The binder covered the face of a β-sheet on a heavy metal-binding domain-containing protein from Eubacterium ventriosum. This surface mixed isoleucine and valine with small polar side chains, bordered by a proline-containing loop and a helix bearing two lysines.

Target sequence: MIKTTTDSVEGRPIKEYLGIVSGTDIYLVGGVFGGGLSNQENLYNNATKKAMSLLEAKAAKKGANAIVGISVNVTSPGNANNIIVVITGTAVRIKDLDDTEEDALPEL

Starting binder, a helical miniprotein of 92 residues: SSLRWQLKVLLSGVDVAEKNGKISRRKAREARKFLRKALKNLPGYNLDSVYKEIMKIMGIKSMKDFVKFIREGEDKLEEAEERRRRRRRRHH

Structure prediction before any mutation:
């Protein structure tokens, strides 16, 4: 599945808009502030991967082959130790690759 | 906009919470009033301020419970939007 922050995929027009999808995850940093920057980066990366995975699963269920307009929001509404990662995107079907170009120039 | 969608997610979450008896009718009404106000004046709000206020109105103190509330709202909203999309298409 193609994922992009842009509104389109170059050379593959959007054929159908399948709706907005979002994914949300949380991580806690309060007990690990002394763990350094690499530990904080790992927690953020894991939460981002989880939120993105939820997003992809929802898009795939709708029959999407791409997600466009991806936006990542990070916020801490309670206290600085609880970080919420929210990812949104638009599930779409983009034009399938045309067999004509591949058939015309088969590569070995 | 991302904020507009997330406000709709929260509105759907309030509906789920009220239907399931997790909040009173009074708290649900207060939450919807705030969320609809934010929808009308998007530049005056950001996601952090919206989340803080909704947690306060809803009485949600645990971040795990708040993320569960958000995810239930996401699922409800996405289901409702899918039904609207399918209804439009069946006339073709």
């Amino acid at each position: 599945m193609i994922k992009t922050t842009t509104d389109s995929v170059e050379g593959r027009p959007i054929k159908e808009y399948l709706g907005i999808v979002s994914g949300t995850d949380i991580y806690l940093v309060g007990g690990v502030f002394g763990g350094g920057l690499s530990n904080q980066e790992n927690l953020y990366n894991n939460a981002t991967k989880k939120a993105m995975s939820l997003l992809e699963a929802k898009a795939a269920k709708k029959g999407a082959n791409a997600i466009v307009g991806i936006s990542v929001n990070v916020t801490s509404p309670g206290n600085a130790n609880n970080i919420i990662v929210v990812i949104t995107g638009t599930a779409v079907r983009i034009k399938d690759l045309d067999d004509t170009e591949e058939d015309a120039l088969p590569e070995l | 906009s991302s904020l507009r969608w997330q406000l709709k997610v929260l509105l759907s979450g309030v509906d789920v919470a009220e239907k399931n008896g997790k909040i009173s009718r009074r708290k649900a009404r207060e939450a919807r009033k705030f969320l609809r106000k934010a929808l009308k004046n998007l530049p005056g709000y950001n996601l952090d301020s919206v989340y803080k206020e909704i947690m306060k109105i809803m009485g949600i103190k645990s971040m795990k419970d708040f993320v569960k509330f958000i995810r239930e709202g996401e699922d409800k909203l996405e289901e409702a939007e899918e039904r609207r999309r399918r209804r439009r298409r069946r006339h073709h």

Binder helices 1 and 3 lay against the sheet, with helix 3 reaching the loop at target Pro77. The long helix 4 ran from that loop past target Thr24, Lys58 and Lys62 to Glu16. All structures and binding outcomes here were computed by a predictive model, not measured.

## Variant 1: Gln6→Arg/Glu78→Arg

Binder Gln6 rested on target Val86, while Glu78 hydrogen-bonded to the backbone of target Ser22 and formed a salt bridge with Lys58. The two arginines were predicted to impair binding severely, and the binder could not be placed reliably. Reversing the charge beside target Lys58 was a plausible cause, though neither mutation was tested alone.

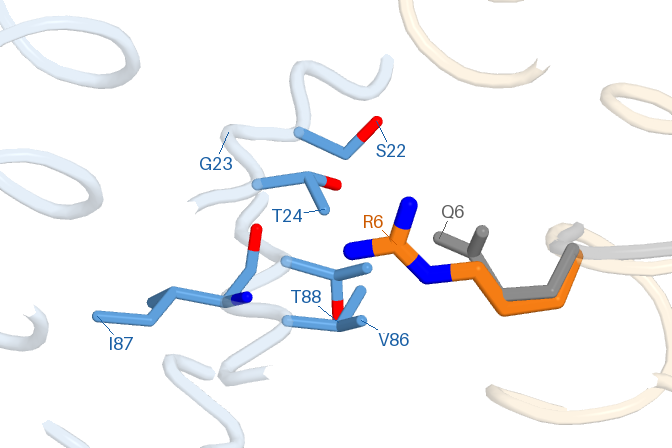
Gln6→Arg laid onto the earlier pose near target Ser22, Val86 and Thr88, with the old side chain gray, the new one orange and target residues blue. Only one of the repeated predictions is pictured each time, with dashes for its possible hydrogen bonds; only those that persist from model to model count as bonds in the text.

## Variant 2: Ser2→Lys

Ser2, at the start of binder helix 1, hydrogen-bonded to target Asn73. Lysine here impaired predicted binding. It bonded to target Ser71 instead, and fixing a long, flexible side chain in place may have cost more than that bond returned.

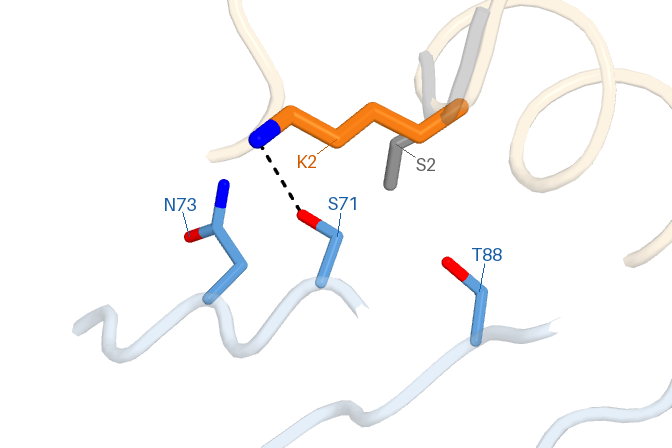
Ser2→Lys beside target Ser71, Asn73 and Thr88.

## Variant 3: Arg85→Gln

Late in binder helix 4, Arg85 paired with target Glu16 and leaned on Leu18. The mutation was predicted to impair binding. Glutamine only grazed target Leu18 and Gly19, and a new contact between binder Leu47 and target Val86 apparently did not make up for the lost salt bridge.

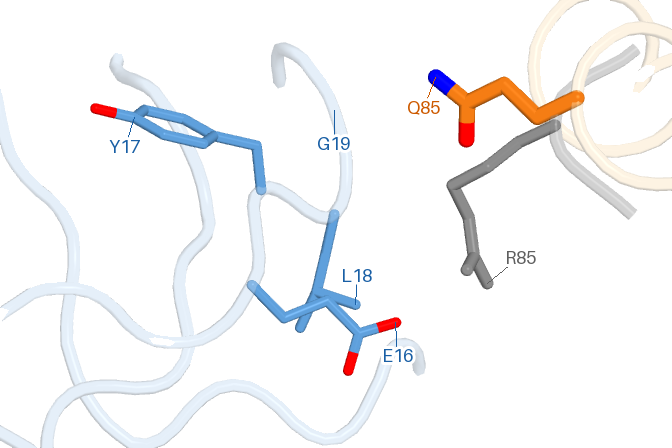
Arg85→Gln with target Glu16, Leu18 and Gly19.

## Variant 4: Gln6→Leu/Tyr51→Leu

Binder Gln6 touched target Val86, and Tyr51 in helix 3 spread across target Thr75, Pro77, Ile84 and Val86. With leucine at both positions, modelled binding was impaired. Leu6 made no lasting contact and Leu51 kept only target Pro77, although binder Ser2 and Leu47 gained target Ser71 and Thr75, respectively. Losing the ring's broad coverage probably contributed.

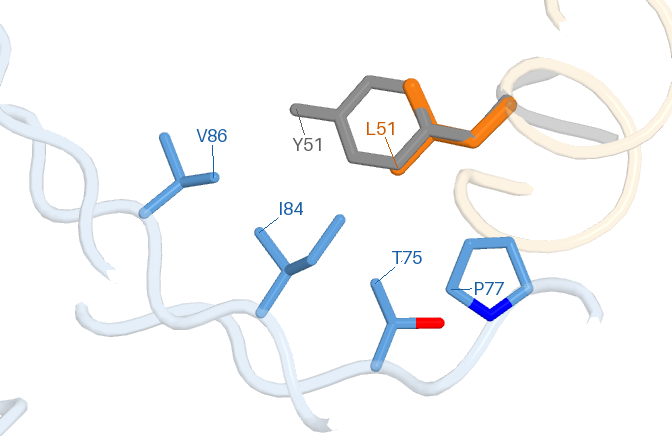
Tyr51→Leu over target Thr75, Pro77, Ile84 and Val86.

## Variant 5: Glu82→Tyr

Glu82 in binder helix 4 formed a salt bridge with target Lys62. Tyrosine was predicted to impair binding. Its ring lay against the lysine without matching its charge, while binder Arg85 lost its bridge to target Glu16 and binder Gln6 left target Val86. The original charge pair may have helped hold this end of the helix down.

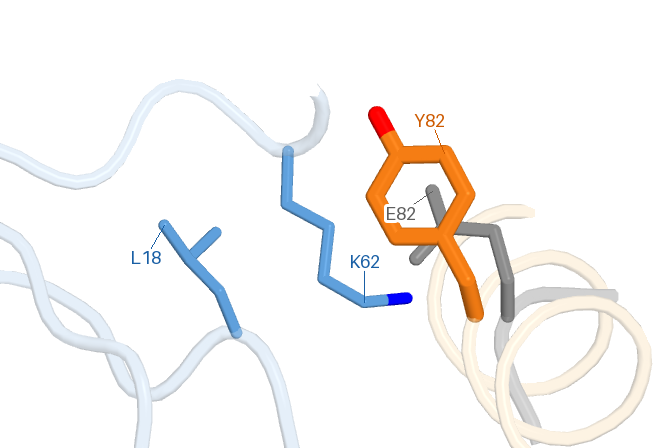
Glu82→Tyr near target Leu18 and Lys62.

## Variant 6: Asp48→Met/Glu74→His

Binder Asp48 hydrogen-bonded to target Thr75. Glu74, midway along helix 4, bonded to target Ser22 and Thr24 and paired with Lys58. Predicted binding was greatly impaired, and no dependable complex emerged. Histidine seemed unlikely to replace a carboxylate serving three partners, but methionine could have shared the blame.

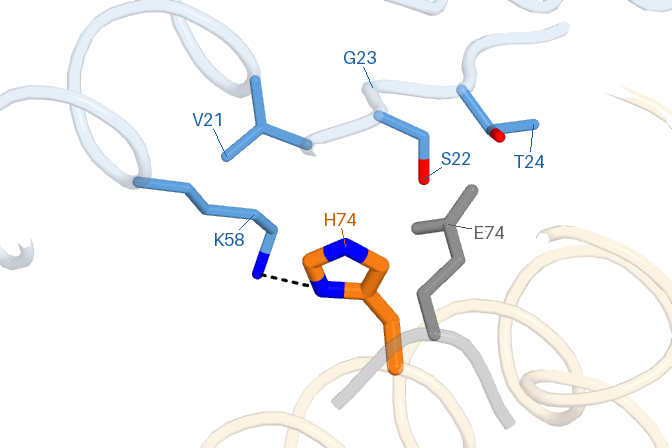
Glu74→His among target Ser22, Thr24 and Lys58.

## Variant 7: Asp48→Ser

This mutation shortened the binder's helix 3 partner for target Thr75 and removed its charge. Predicted binding was essentially unchanged, so the starting design remained the running best. Serine bonded to the backbone of target Ser76, with a few contacts gained and lost elsewhere. The position apparently did not require a negative charge.

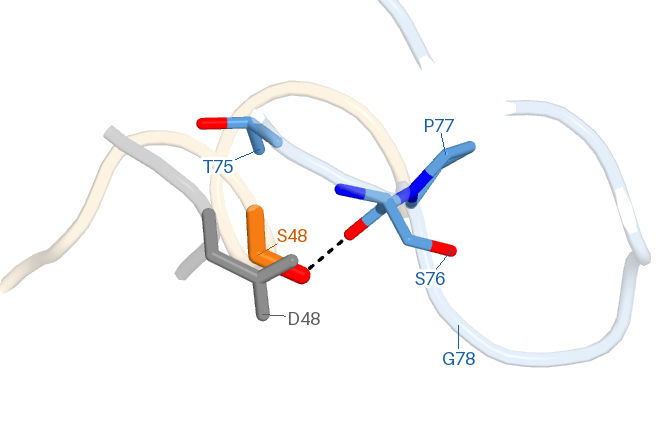
Asp48→Ser alongside target Thr75, Ser76 and Pro77.

## Variant 8: Tyr51→Ile/Glu82→Ile

Binder Tyr51 covered the patch around target Pro77 and Val86, and binder Glu82 paired with target Lys62. Substituting isoleucine for both was predicted to impair binding sharply. The binder's placement became too uncertain to read contacts, plausibly because an aromatic anchor and a distant salt bridge disappeared together.

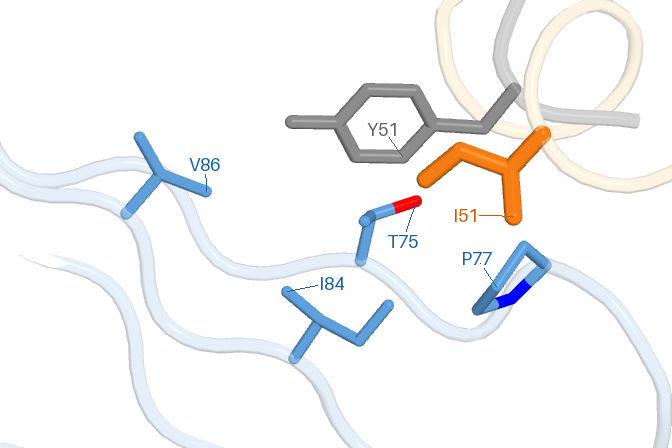
Tyr51→Ile with target Thr75, Pro77, Ile84 and Val86.

## Variant 9: Ile70→Val/Glu82→Pro

In binder helix 4, Ile70 sat on target Thr24 and Glu82 bridged to target Lys62. The pair of mutations heavily impaired computed binding, leaving no credible bound arrangement. Proline removes the charge and tends to disrupt helices, which made it the likelier culprit, although valine may also have loosened the packing.

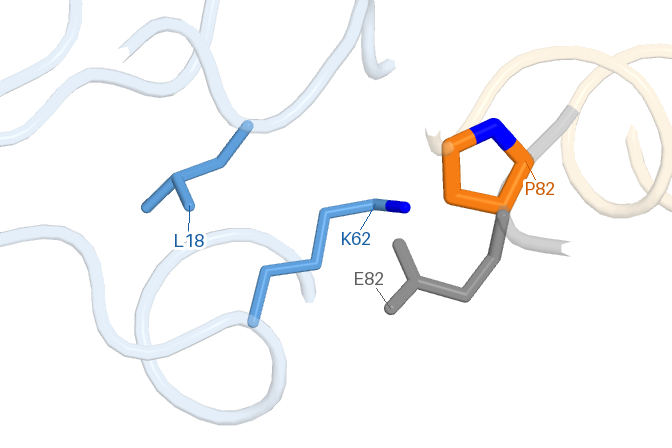
Glu82→Pro near target Leu18 and Lys62.

## Variant 10: Gln6→Asn/Val16→Leu

Both mutations fell in binder helix 1, where Gln6 touched target Val86 and Val16 had no consistent target partner. Together they were predicted to improve binding, and this variant became the running best.

Asn6 merely brushed target Asn73, Val86 and Thr88, and Leu16 stayed off the interface. Binder Glu78 gained a hydrogen bond to target Ser22, while binder Arg85 drew close to the like-charged target Lys62. These contacts did not clearly explain the gain. Leucine favors helices more than valine does and may have steadied the binder.

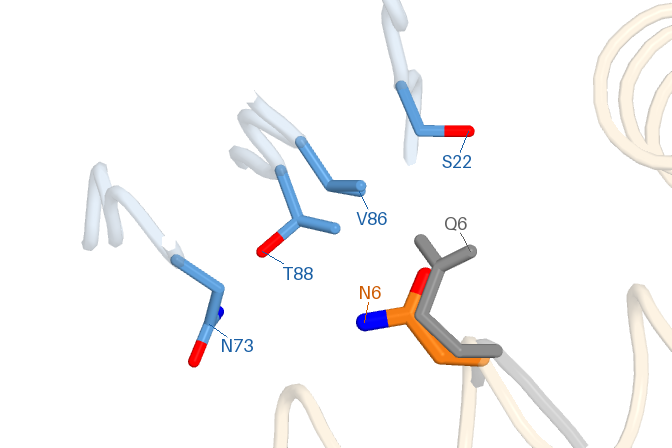
Gln6→Asn facing target Asn73, Val86 and Thr88.

## Variant 11: Met63→Ala

In the running best, Met63 at the start of binder helix 4 contacted target Pro77, Asn82 and Ile84. Trimming it to alanine improved predicted binding, and the mutation was carried forward. Ala63 retained only target Asn82. Binder Leu47 and Val67 gained contacts with target Thr75 and Thr24, respectively, while binder Asp48 lost its hydrogen bond to Thr75. Less bulk beside the loop may have let the helices settle more comfortably.

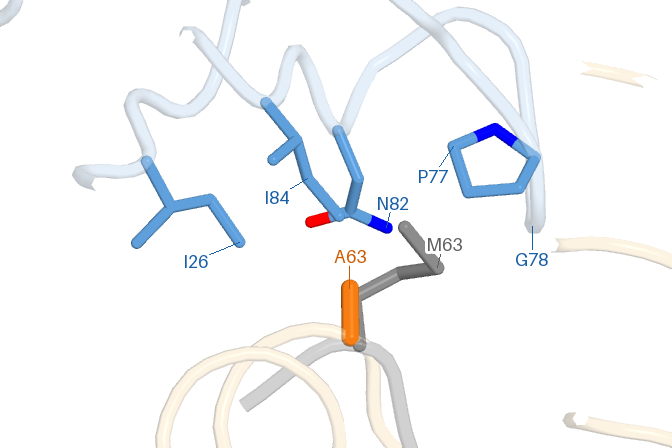
Met63→Ala amid target Ile26, Pro77, Asn82 and Ile84.

## Variant 12: Tyr51→Trp/Glu74→Asp

Binder Tyr51 now lay on target Thr75, Pro77 and Val86, while Glu74 still engaged target Ser22, Thr24 and Lys58. These chemically conservative mutations were predicted to impair binding drastically. No trustworthy pose remained to show whether the larger ring, the shorter acid or both fitted poorly.

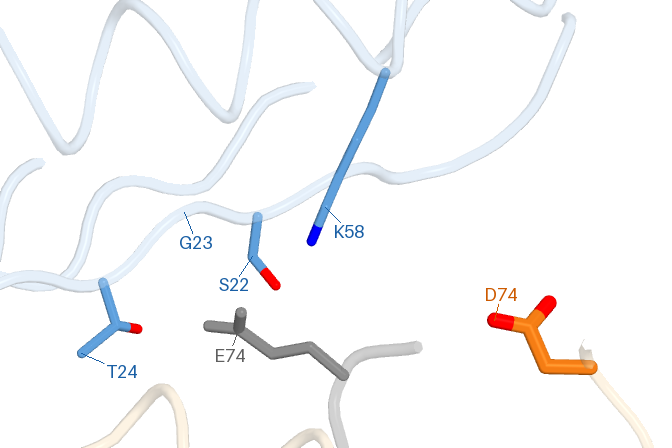
Glu74→Asp superimposed on the earlier pose, with target Ser22, Thr24 and Lys58.

## Variant 13: Asp48→Thr/Ala63→Asp

Binder Asp48 by now touched target Thr75 and bonded to the Ser76 backbone, and binder Ala63 touched target Asn82. The combination was predicted to improve binding and became the running best.

Thr48 hydrogen-bonded to target Thr75. Asp63 nestled against target Gly78 and Asn82, bonding to Asn82 and the Asn79 backbone. Elsewhere, binder Glu74 traded its bond to target Ser22 for contact with Gly23, and binder Leu47 left target Thr75. A short hydrogen-bond acceptor seemed to suit the loop, though the credit could not be divided between the mutations.

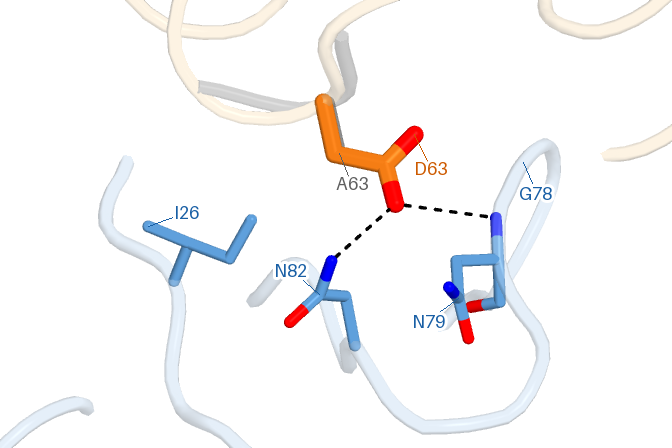
Ala63→Asp next to target Gly78, Asn79 and Asn82.

## Variant 14: Arg71→Ala/Asp75→Val

On binder helix 4, Arg71 bonded to the backbone of target Thr24 and paired with Asp25, while binder Asp75 paired with target Lys58. Modelled binding was severely impaired, with no well-defined complex. Small nonpolar side chains could supply neither salt bridge, which likely weakened the hold of the middle of the helix.

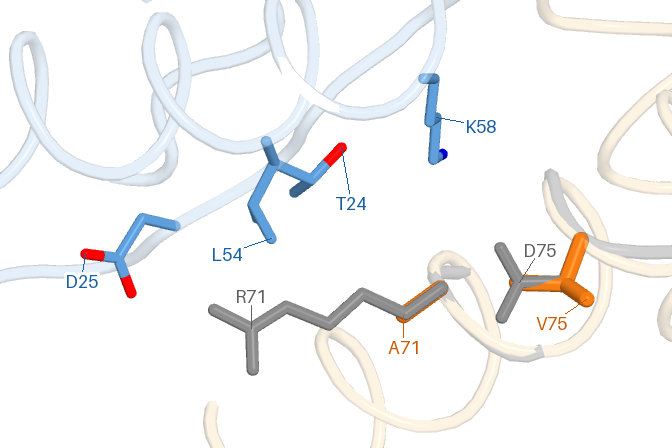
Arg71→Ala/Asp75→Val laid onto the earlier pose near target Thr24, Asp25 and Lys58.

## Variant 15: Leu47→Phe/Ile70→Ser

Leu47 in binder helix 3 rested on target Asn73, and Ile70 on target Thr24. The mutations were predicted to impair binding greatly. Phe47 spread over target Asn73, Thr75 and Val86, but Ser70 hardly reached Thr24. Binder Met55 and Phe66 also lost target Gly78 and Ile84, respectively. Serine may have left a gap, or the added ring may have shifted the binder.

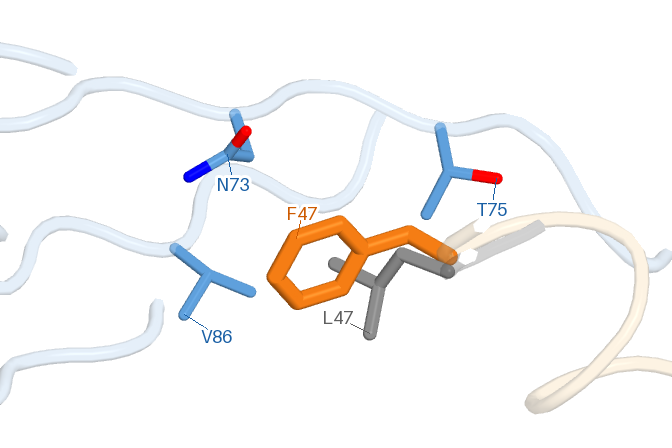
Leu47→Phe above target Asn73, Thr75 and Val86.

## Variant 16: Ile70→Phe

Here only binder Ile70, which lay against target Thr24, was changed. Phenylalanine strongly impaired predicted binding, and the binder's position could not be established. The site probably lacked room for an aromatic ring.

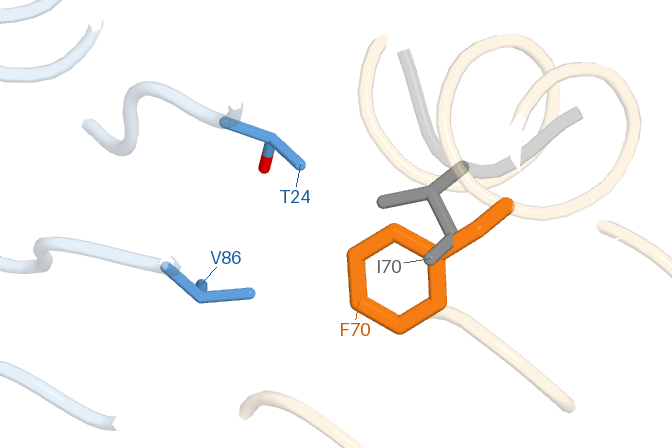
Ile70→Phe with target Thr24 and Val86.

## Variant 17: Thr48→Val/Glu74→Asp

Binder Thr48 hydrogen-bonded to target Thr75, while Glu74 touched target Ser22 and Gly23, bonded to Thr24 and paired with Lys58. A large impairment of binding was predicted. Val48 touched target Thr75 and Pro77 without a hydrogen bond. Asp74 kept target Lys58 but bonded to Ser22 instead of Thr24, and binder Glu78 gave up its bonds to target Ser22 and Lys58 for a bridge to Lys62. The shorter acid may have pulled this polar network out of register, with the missing hydroxyl possibly adding to the loss.

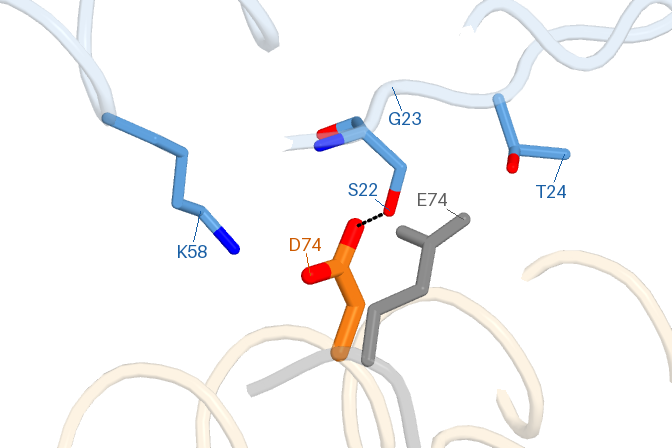
Glu74→Asp beside target Ser22, Gly23, Thr24 and Lys58.

## Variant 18: Leu47→Ser/Ile70→Ser

Binder Leu47 and Ile70 lay against target Asn73 and Thr24, respectively. Two serines were predicted to impair binding markedly, and no reliable pose was found. Small polar side chains probably left too little nonpolar surface against the sheet.

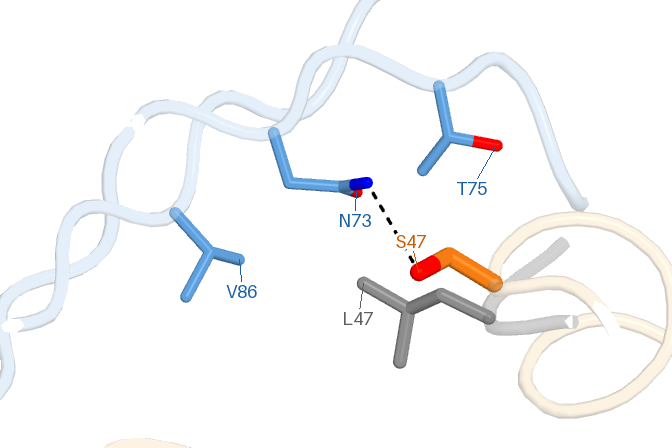
Leu47→Ser near target Asn73, Thr75 and Val86.

## The final design

Variant 13 was the best overall, carrying Gln6→Asn/Val16→Leu/Asp48→Thr/Met63→Asp relative to the start. These mutations were predicted to improve binding greatly, and the interface was modelled with confidence.

Final sequence: SSLRWNLKVLLSGVDLAEKNGKISRRKAREARKFLRKALKNLPGYNLTSVYKEIMKIMGIKSDKDFVKFIREGEDKLEEAEERRRRRRRRHH

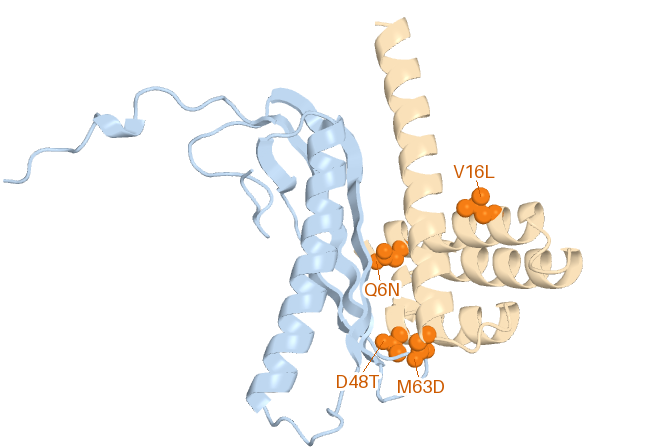
The final complex, with the target pale blue, the binder pale orange and side chains that differ from the start as orange spheres.

## What the target wanted

The predictions favored a long helix with charges matched to the target: binder Arg71 opposite target Asp25, binder Glu74, Asp75 and Glu78 around target Lys58, binder Glu82 at target Lys62, and binder Arg85 and Arg89 at target Glu16. Single mutations supported keeping the charges at 82 and 85. Evidence for 71, 74, 75 and 78 came from paired mutations, and every variant replacing Glu74, even with aspartate, fared far worse.

Over the sheet, the predictions favored a medium-sized aliphatic residue, isoleucine, at binder position 70, together with Tyr51 and Leu47, although those two were changed only in pairs. Beside the target loop they preferred short side chains: a small polar residue at binder position 48, and alanine or a hydrogen-bonding aspartate at 63. In helix 1, they favored keeping Ser2 and taking Asn6 and Leu16 together.

On this computed evidence, the changes to avoid were removing or reversing the matched charges, placing proline in helix 4, resizing the side chains at 51 and 70, and restoring methionine's bulk at 63.